# Mutations at an antibody interface with a Vibrio DUF2249 protein

The target was a DUF2249 domain-containing protein from Vibrio.

Target sequence: MVNVTYLDVSELEPPQPMREICNTLATMSKGTVLHVFHRREPVPLYDMLREKYAFQHQQLQESCHHIYIWHLGDVKCEHYVRTALHANDRT

Starting antibody Fv, numbered sequentially along each chain: VH: QVQLVQSGAEVKKPGSSVKVSCKASGGNFSTSLIGWVRQAPGQGLEWMGVILPILGLTDYPQRFQGRVTITADESTATAYMELRSLRSDDTAVYYCARVSFKASDIGGLDYWGQGTLVTVSS VL: DIQMTQSPSSLSASVGDRVTITCRASDMVSDYLNWYQHKPGEAPKLLIYSATSLETGVPSRFSGSGSGTDFTLTINNLQPEDFATYYCQQIRNSPFSFGGGTKVEIK

All structures and binding changes described here were computational predictions, not experimental observations.

## Heavy-chain loops over the target's helices and basic loop

The first trial made heavy I54W in CDR-H2, where the isoleucine rested against target Asn23 and Ala26. The result was a large loss of predicted affinity. Tryptophan kept both contacts and also reached target Cys22, so the contacts did not explain the loss, though the ring may have been too bulky against this helix.

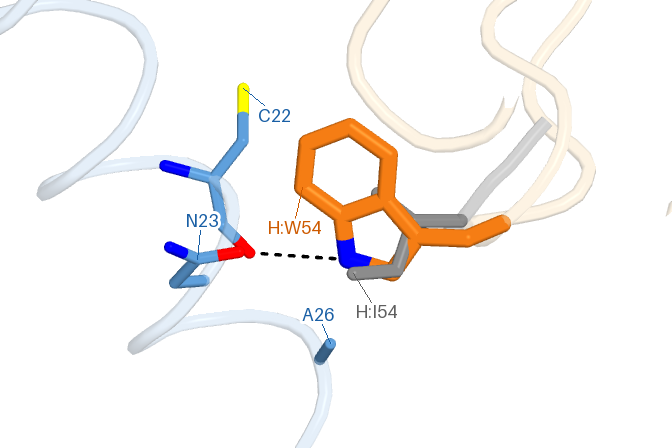
Heavy I54W beside target Cys22, Asn23 and Ala26, with the old side chain gray, the new one orange and target residues blue. Throughout, dashed lines are the polar contacts of just the one model drawn; the description keeps to bonds found in a majority of the models.

The second trial combined heavy N28S/S104D with light I91M. The original residues only grazed target Arg19, Arg40 and Pro44, respectively. With these mutations applied, predicted binding was enhanced, and all three entered the running best. Heavy Asp104 formed a salt bridge with target Arg39, packed against Arg40 and made a backbone hydrogen bond to His38, while heavy Asp105 gained contact with target Pro42. The other two positions stayed peripheral, so closer engagement of the basic loop was the likeliest cause, although no mutation was isolated.

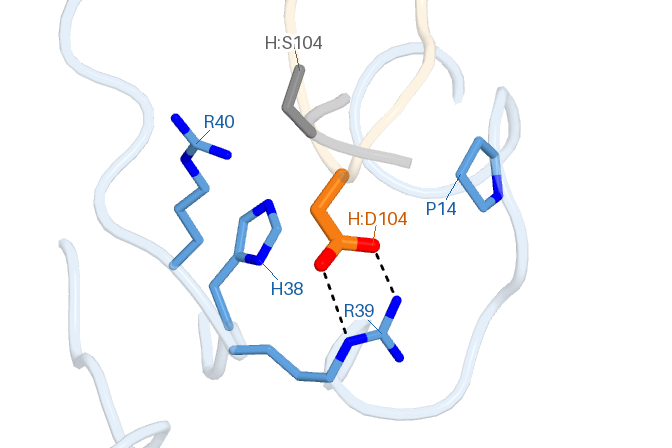
Heavy S104D near target His38, Arg39 and Arg40, with the old binder laid onto the new pose.

Next came heavy L55N/L57K/T58P. Heavy Leu55 lay against target Leu25 and Ala26, with a backbone hydrogen bond to Lys52. Heavy Leu57 covered target Met48, Leu49 and Lys52, and heavy Thr58 brushed target Glu51. Predicted affinity went down sharply, and the complex could not be modelled reliably. Polar side chains probably suited this largely hydrophobic patch poorly, and proline may also have distorted CDR-H2.

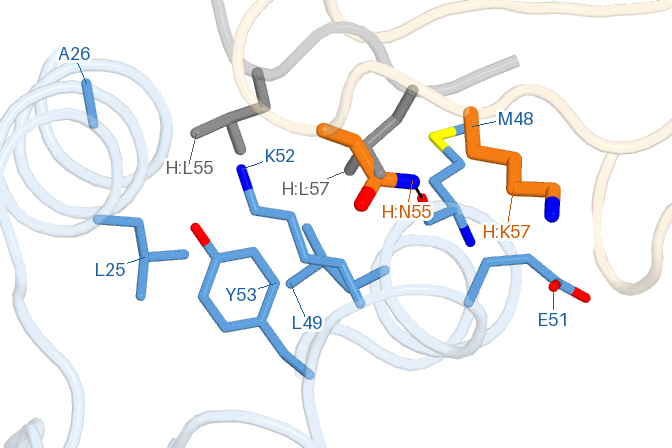
Heavy L55N/L57K with target Leu25, Ala26, Met48, Leu49 and Lys52.

## CDR-H3 and the adjoining light chain

The fourth trial paired heavy F101R with light S94A. The phenylalanine sat on target Pro15 and Met18, while the serine met target Asp47 through packing and a backbone hydrogen bond. Against the running best, the variant lost heavily on predicted affinity. Both replacements kept these contacts, but heavy Asp105 left target Pro42, and hydrogen bonds disappeared from heavy Asp104 to target His38 and from light Tyr32 to target Glu41. A charge on the nonpolar patch may have displaced CDR-H3, although the alanine could have contributed.

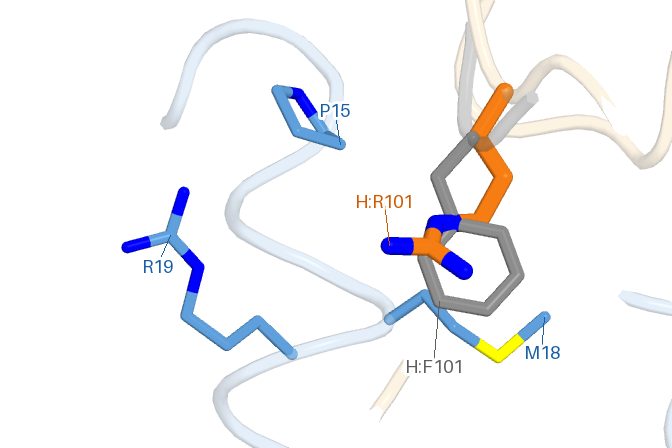
Heavy F101R beside target Pro15, Met18 and Arg19.

Heavy A103G removed a methyl group from a residue in faint contact with target Pro14 and Arg40. Binding was predicted to deteriorate greatly. Glycine retained only the touch on target Pro14, and the same two hydrogen bonds were lost. Since the alanine touched so little, its role was plausibly to hold the loop in a shape that flexible glycine could not maintain.

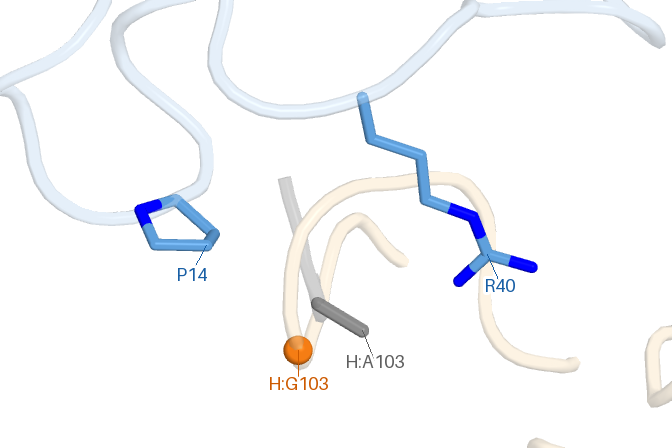
Heavy A103G near target Pro14 and Arg40.

The sixth trial joined heavy L33I/F101L to light Y32M. Heavy Leu33 contacted target Met48, and heavy Phe101 target Pro15 and Met18. Light Tyr32 lay against target Val43 and Pro44 and hydrogen-bonded to Arg40 and the Glu41 backbone. Binding dropped steeply, according to the model. The heavy replacements kept their partners, but methionine, lacking the ring and hydroxyl, held only target Pro44. Heavy Asp104 also lost its salt bridge and hydrogen bond. These polar losses probably outweighed some new packing elsewhere, though the mutations' effects could not be separated.

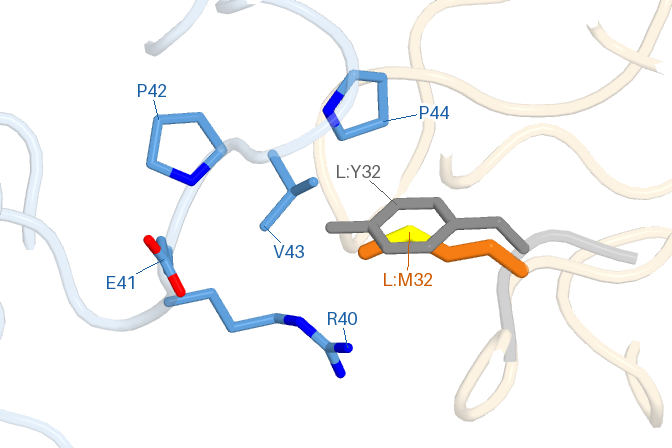
Light Y32M with target Arg40, Glu41, Val43 and Pro44.

Heavy D105L was then tested with light R92Q. The aspartate formed a salt bridge with target Arg40 and packed against Met18 and Pro42, while light Arg92 leaned on target Val43. The variant gave a loss of predicted affinity. Leucine merely skimmed target Glu41, and glutamine scarcely reached target Val43 and Pro44. Either the missing charge pair or the looser packing could have been responsible.

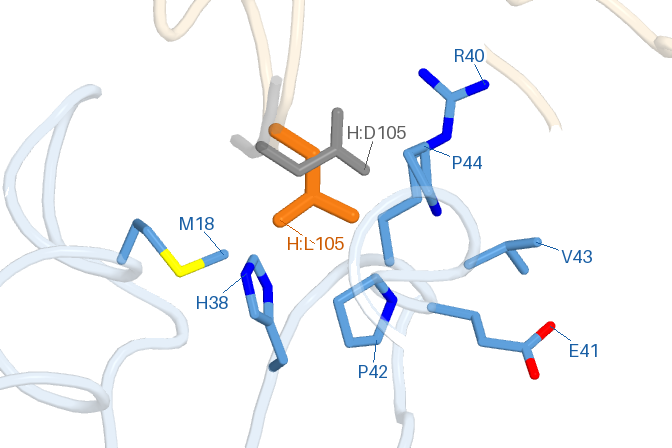
Heavy D105L among target Met18, Arg40, Glu41 and Pro42.

## The tip of CDR-H2

The eighth trial made heavy L55V, shortening the side chain that lay on target Leu25 and Ala26. With this mutation, modelled binding was enhanced, and valine was carried forward. It preserved both contacts and the backbone hydrogen bond to target Lys52, and added target Tyr53. Heavy Leu57 also reached that tyrosine, and heavy Asp59 met target Met48. A smaller hydrophobic residue apparently let the loop settle closer. The bond from heavy Asp104 to target His38 vanished here too, suggesting that it was dispensable.

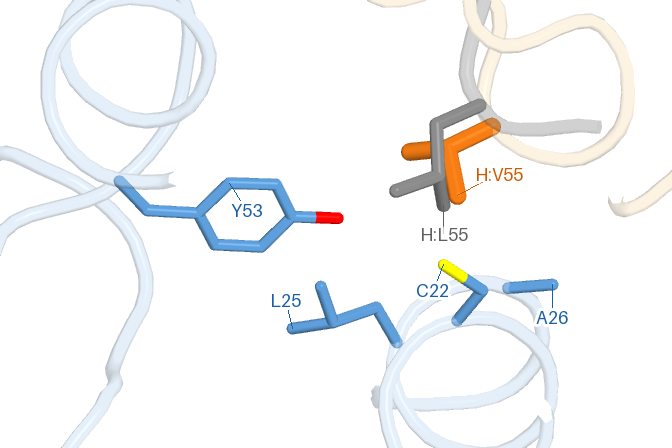
Heavy L55V beside target Cys22, Leu25, Ala26 and Tyr53.

## Heavy-chain contacts around the target's arginines

Heavy F101R/D104E altered both the ring on target Pro15 and Met18 and the acid that paired with target Arg39 and lay against Arg40. Predicted affinity went far down. No dependable binding geometry emerged, leaving the cause uncertain, but the result again suggested that arginine was a poor match for the nonpolar patch.

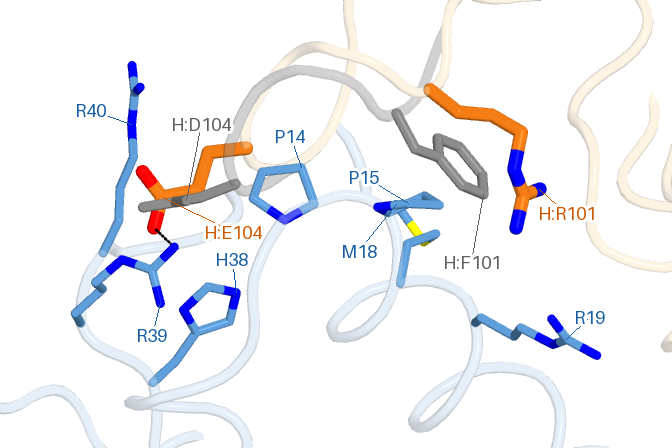
Heavy F101R/D104E with target Pro15, Met18, Arg39 and Arg40.

The tenth trial made heavy T31D/F101I/D105G. The threonine lightly touched target Arg19 and Asn23, the phenylalanine covered target Pro15 and Met18, and heavy Asp105 engaged target Met18, Arg40 and Pro42. Against the running best, the variant lost badly on computed affinity. The model could not place it with confidence. Removing an aromatic ring and a salt bridge while loosening the backbone may have disorganized CDR-H3.

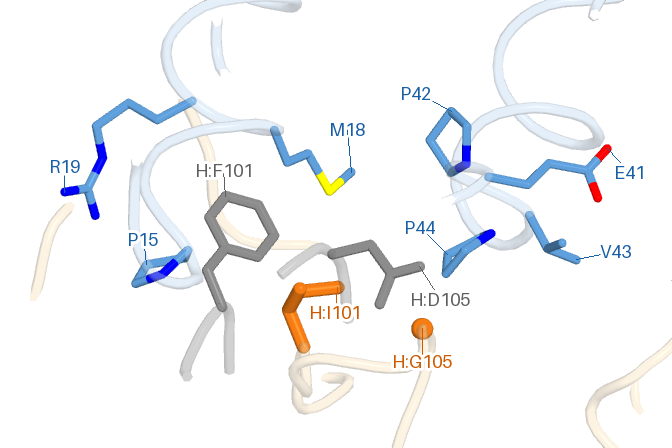
Heavy F101I/D105G near target Pro15, Met18, Glu41 and Pro42.

Heavy D104E was next made alone, lengthening the acid beside target Arg39 and Arg40. For this variant, binding was expected to deteriorate. Glutamate kept the salt bridge to target Arg39 but no longer packed against it, and heavy Leu57 lost target Leu49, suggesting that fit mattered beyond charge. The loss was milder than with heavy F101R/D104E, implying that F101R had done additional harm.

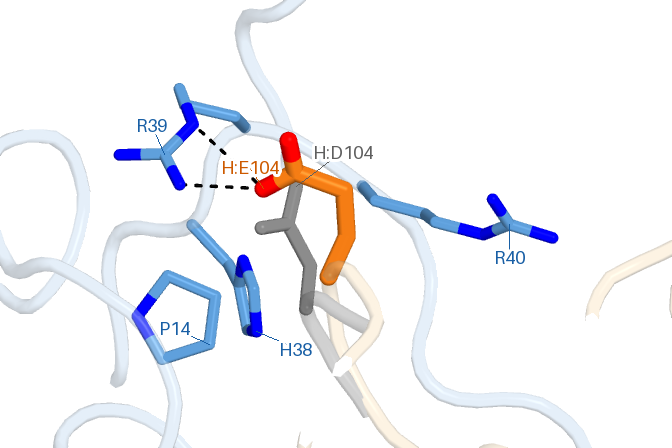
Heavy D104E beside target His38, Arg39 and Arg40.

## The helical face around target Met48 and Arg19

The twelfth trial made heavy V50L at a residue resting on target Met48. In the model, binding dropped markedly. Leucine still touched the methionine, but heavy Asp59 no longer did. So small a change in contacts hardly explained the loss, though the larger side chain may have crowded a tight site.

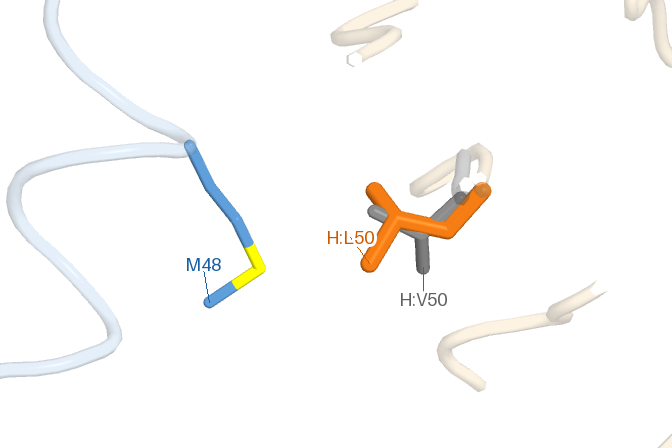
Heavy V50L against target Met48.

Heavy T31D/F101Y changed the threonine at the fringe of target Arg19 and Asn23, along with the ring over target Pro15 and Met18. The variant yielded a gain in predicted affinity and became the running best. Heavy Asp31 packed against target Arg19, formed a salt bridge with it and hydrogen-bonded to Asn23. Heavy Tyr101 kept the ring's contacts and extended to target Arg19, while heavy Ile106 gained contact with target Met18. Both mutations plausibly helped by engaging the arginine without sacrificing aromatic packing. Their shares were unresolved, and T31D had not rescued the tenth trial.

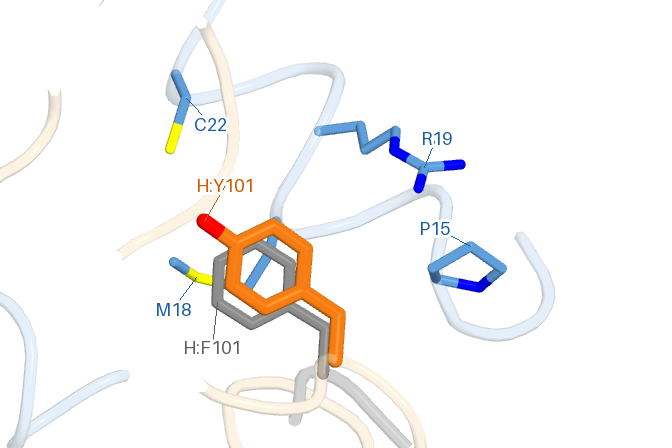
Heavy F101Y with target Pro15, Met18, Arg19 and Cys22.

## The target segment from His38 to Met48

The fourteenth trial combined heavy L57Y/D105P with light F96L. Heavy Leu57 contacted target Met48, Lys52 and Tyr53, heavy Asp105 held target Met18, Arg40 and Pro42, and light Phe96 just reached target Pro44. With these mutations applied, predicted binding was greatly reduced. The new tyrosine lay on target Asp47 and Met48, proline met target Pro42 and Pro44 without a salt bridge, and light Leu96 made no consistent contact. Heavy Asp31 and Val50 also lost contacts, suggesting a broad shift that could not be assigned to one mutation.

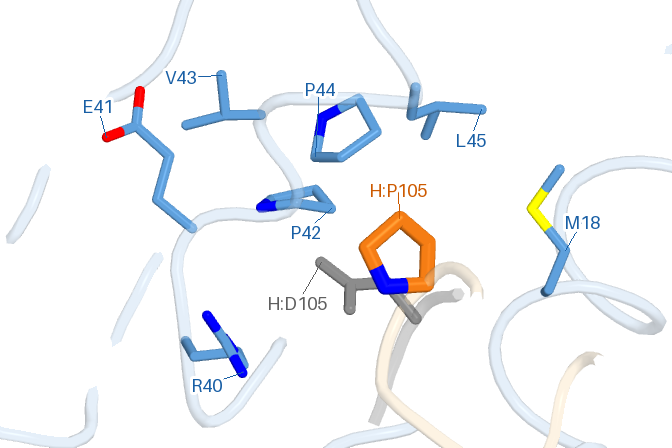
Heavy D105P among target Met18, Arg40, Pro42 and Pro44.

Heavy I106Y replaced the isoleucine lodged against target Met18 and Pro44. Predicted affinity went down substantially. No trustworthy model of the complex resulted, but the site probably had too little room for a long ring with a polar tip.

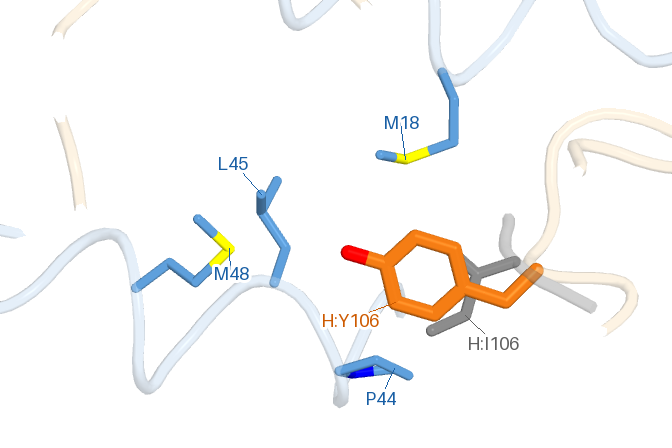
Heavy I106Y near target Met18, Pro44, Leu45 and Met48, with the variant laid onto the earlier design's pose.

Heavy D104F exchanged the acid beside target Arg39 and Arg40 for an aromatic ring. The variant roughly tied with the running best on predicted affinity and was not carried forward. Phenylalanine gave up the salt bridge but packed against target Pro14 and Arg39 and made a backbone hydrogen bond to His38. These contacts presumably offset the lost charge pair.

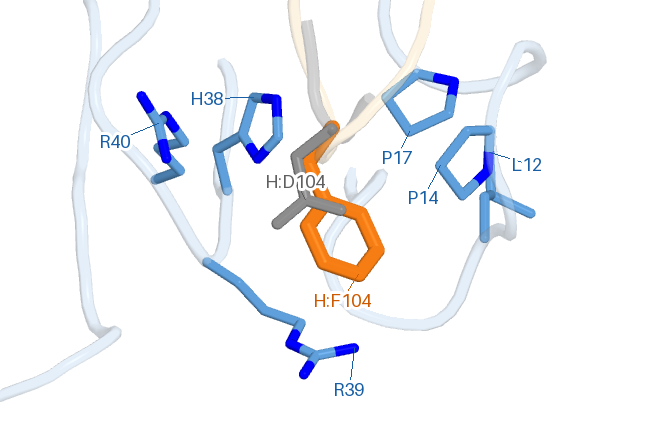
Heavy D104F beside target Pro14, His38, Arg39 and Arg40.

## The interface as a whole

The overall best design came from the thirteenth trial and carried heavy N28S/T31D/L55V/F101Y/S104D with light I91M. Its predicted binding was far better than that of the starting antibody, and its interface was modelled with confidence.

Best design: VH: QVQLVQSGAEVKKPGSSVKVSCKASGGSFSDSLIGWVRQAPGQGLEWMGVILPIVGLTDYPQRFQGRVTITADESTATAYMELRSLRSDDTAVYYCARVSYKADDIGGLDYWGQGTLVTVSS VL: DIQMTQSPSSLSASVGDRVTITCRASDMVSDYLNWYQHKPGEAPKLLIYSATSLETGVPSRFSGSGSGTDFTLTINNLQPEDFATYYCQQMRNSPFSFGGGTKVEIK

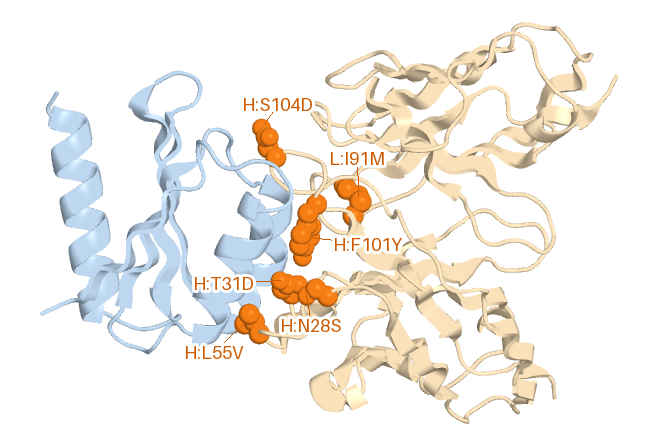
The whole final complex, with the target pale blue, the binder pale orange and side chains that differ from the start as orange spheres.

The predictions favored compact hydrophobic side chains against the target's helices: heavy Val50 and Leu57 on target Met48, heavy Ile54 and Val55 around target Ala26, and heavy Ile106 on target Met18 and Pro44. Over target Pro15 and Met18, they favored phenylalanine or tyrosine at heavy position 101, although every replacement there came with other mutations.

Around this core, they favored acids facing the target's arginines, with heavy Asp31 at target Arg19 and both heavy Asp105 and light Asp31 at target Arg40, supported by hydrogen bonds from light Tyr32. Heavy position 104, beside target Arg39, accepted aspartate or phenylalanine more readily than glutamate, so charge alone was a poor guide there.

The clearest changes to avoid were larger side chains at heavy positions 50, 54 and 106 and glycine at heavy position 103, each of which alone caused a large predicted loss. Combined mutations argued more tentatively against polar residues at heavy positions 55 and 57, and against giving up heavy Asp105 or light Tyr32.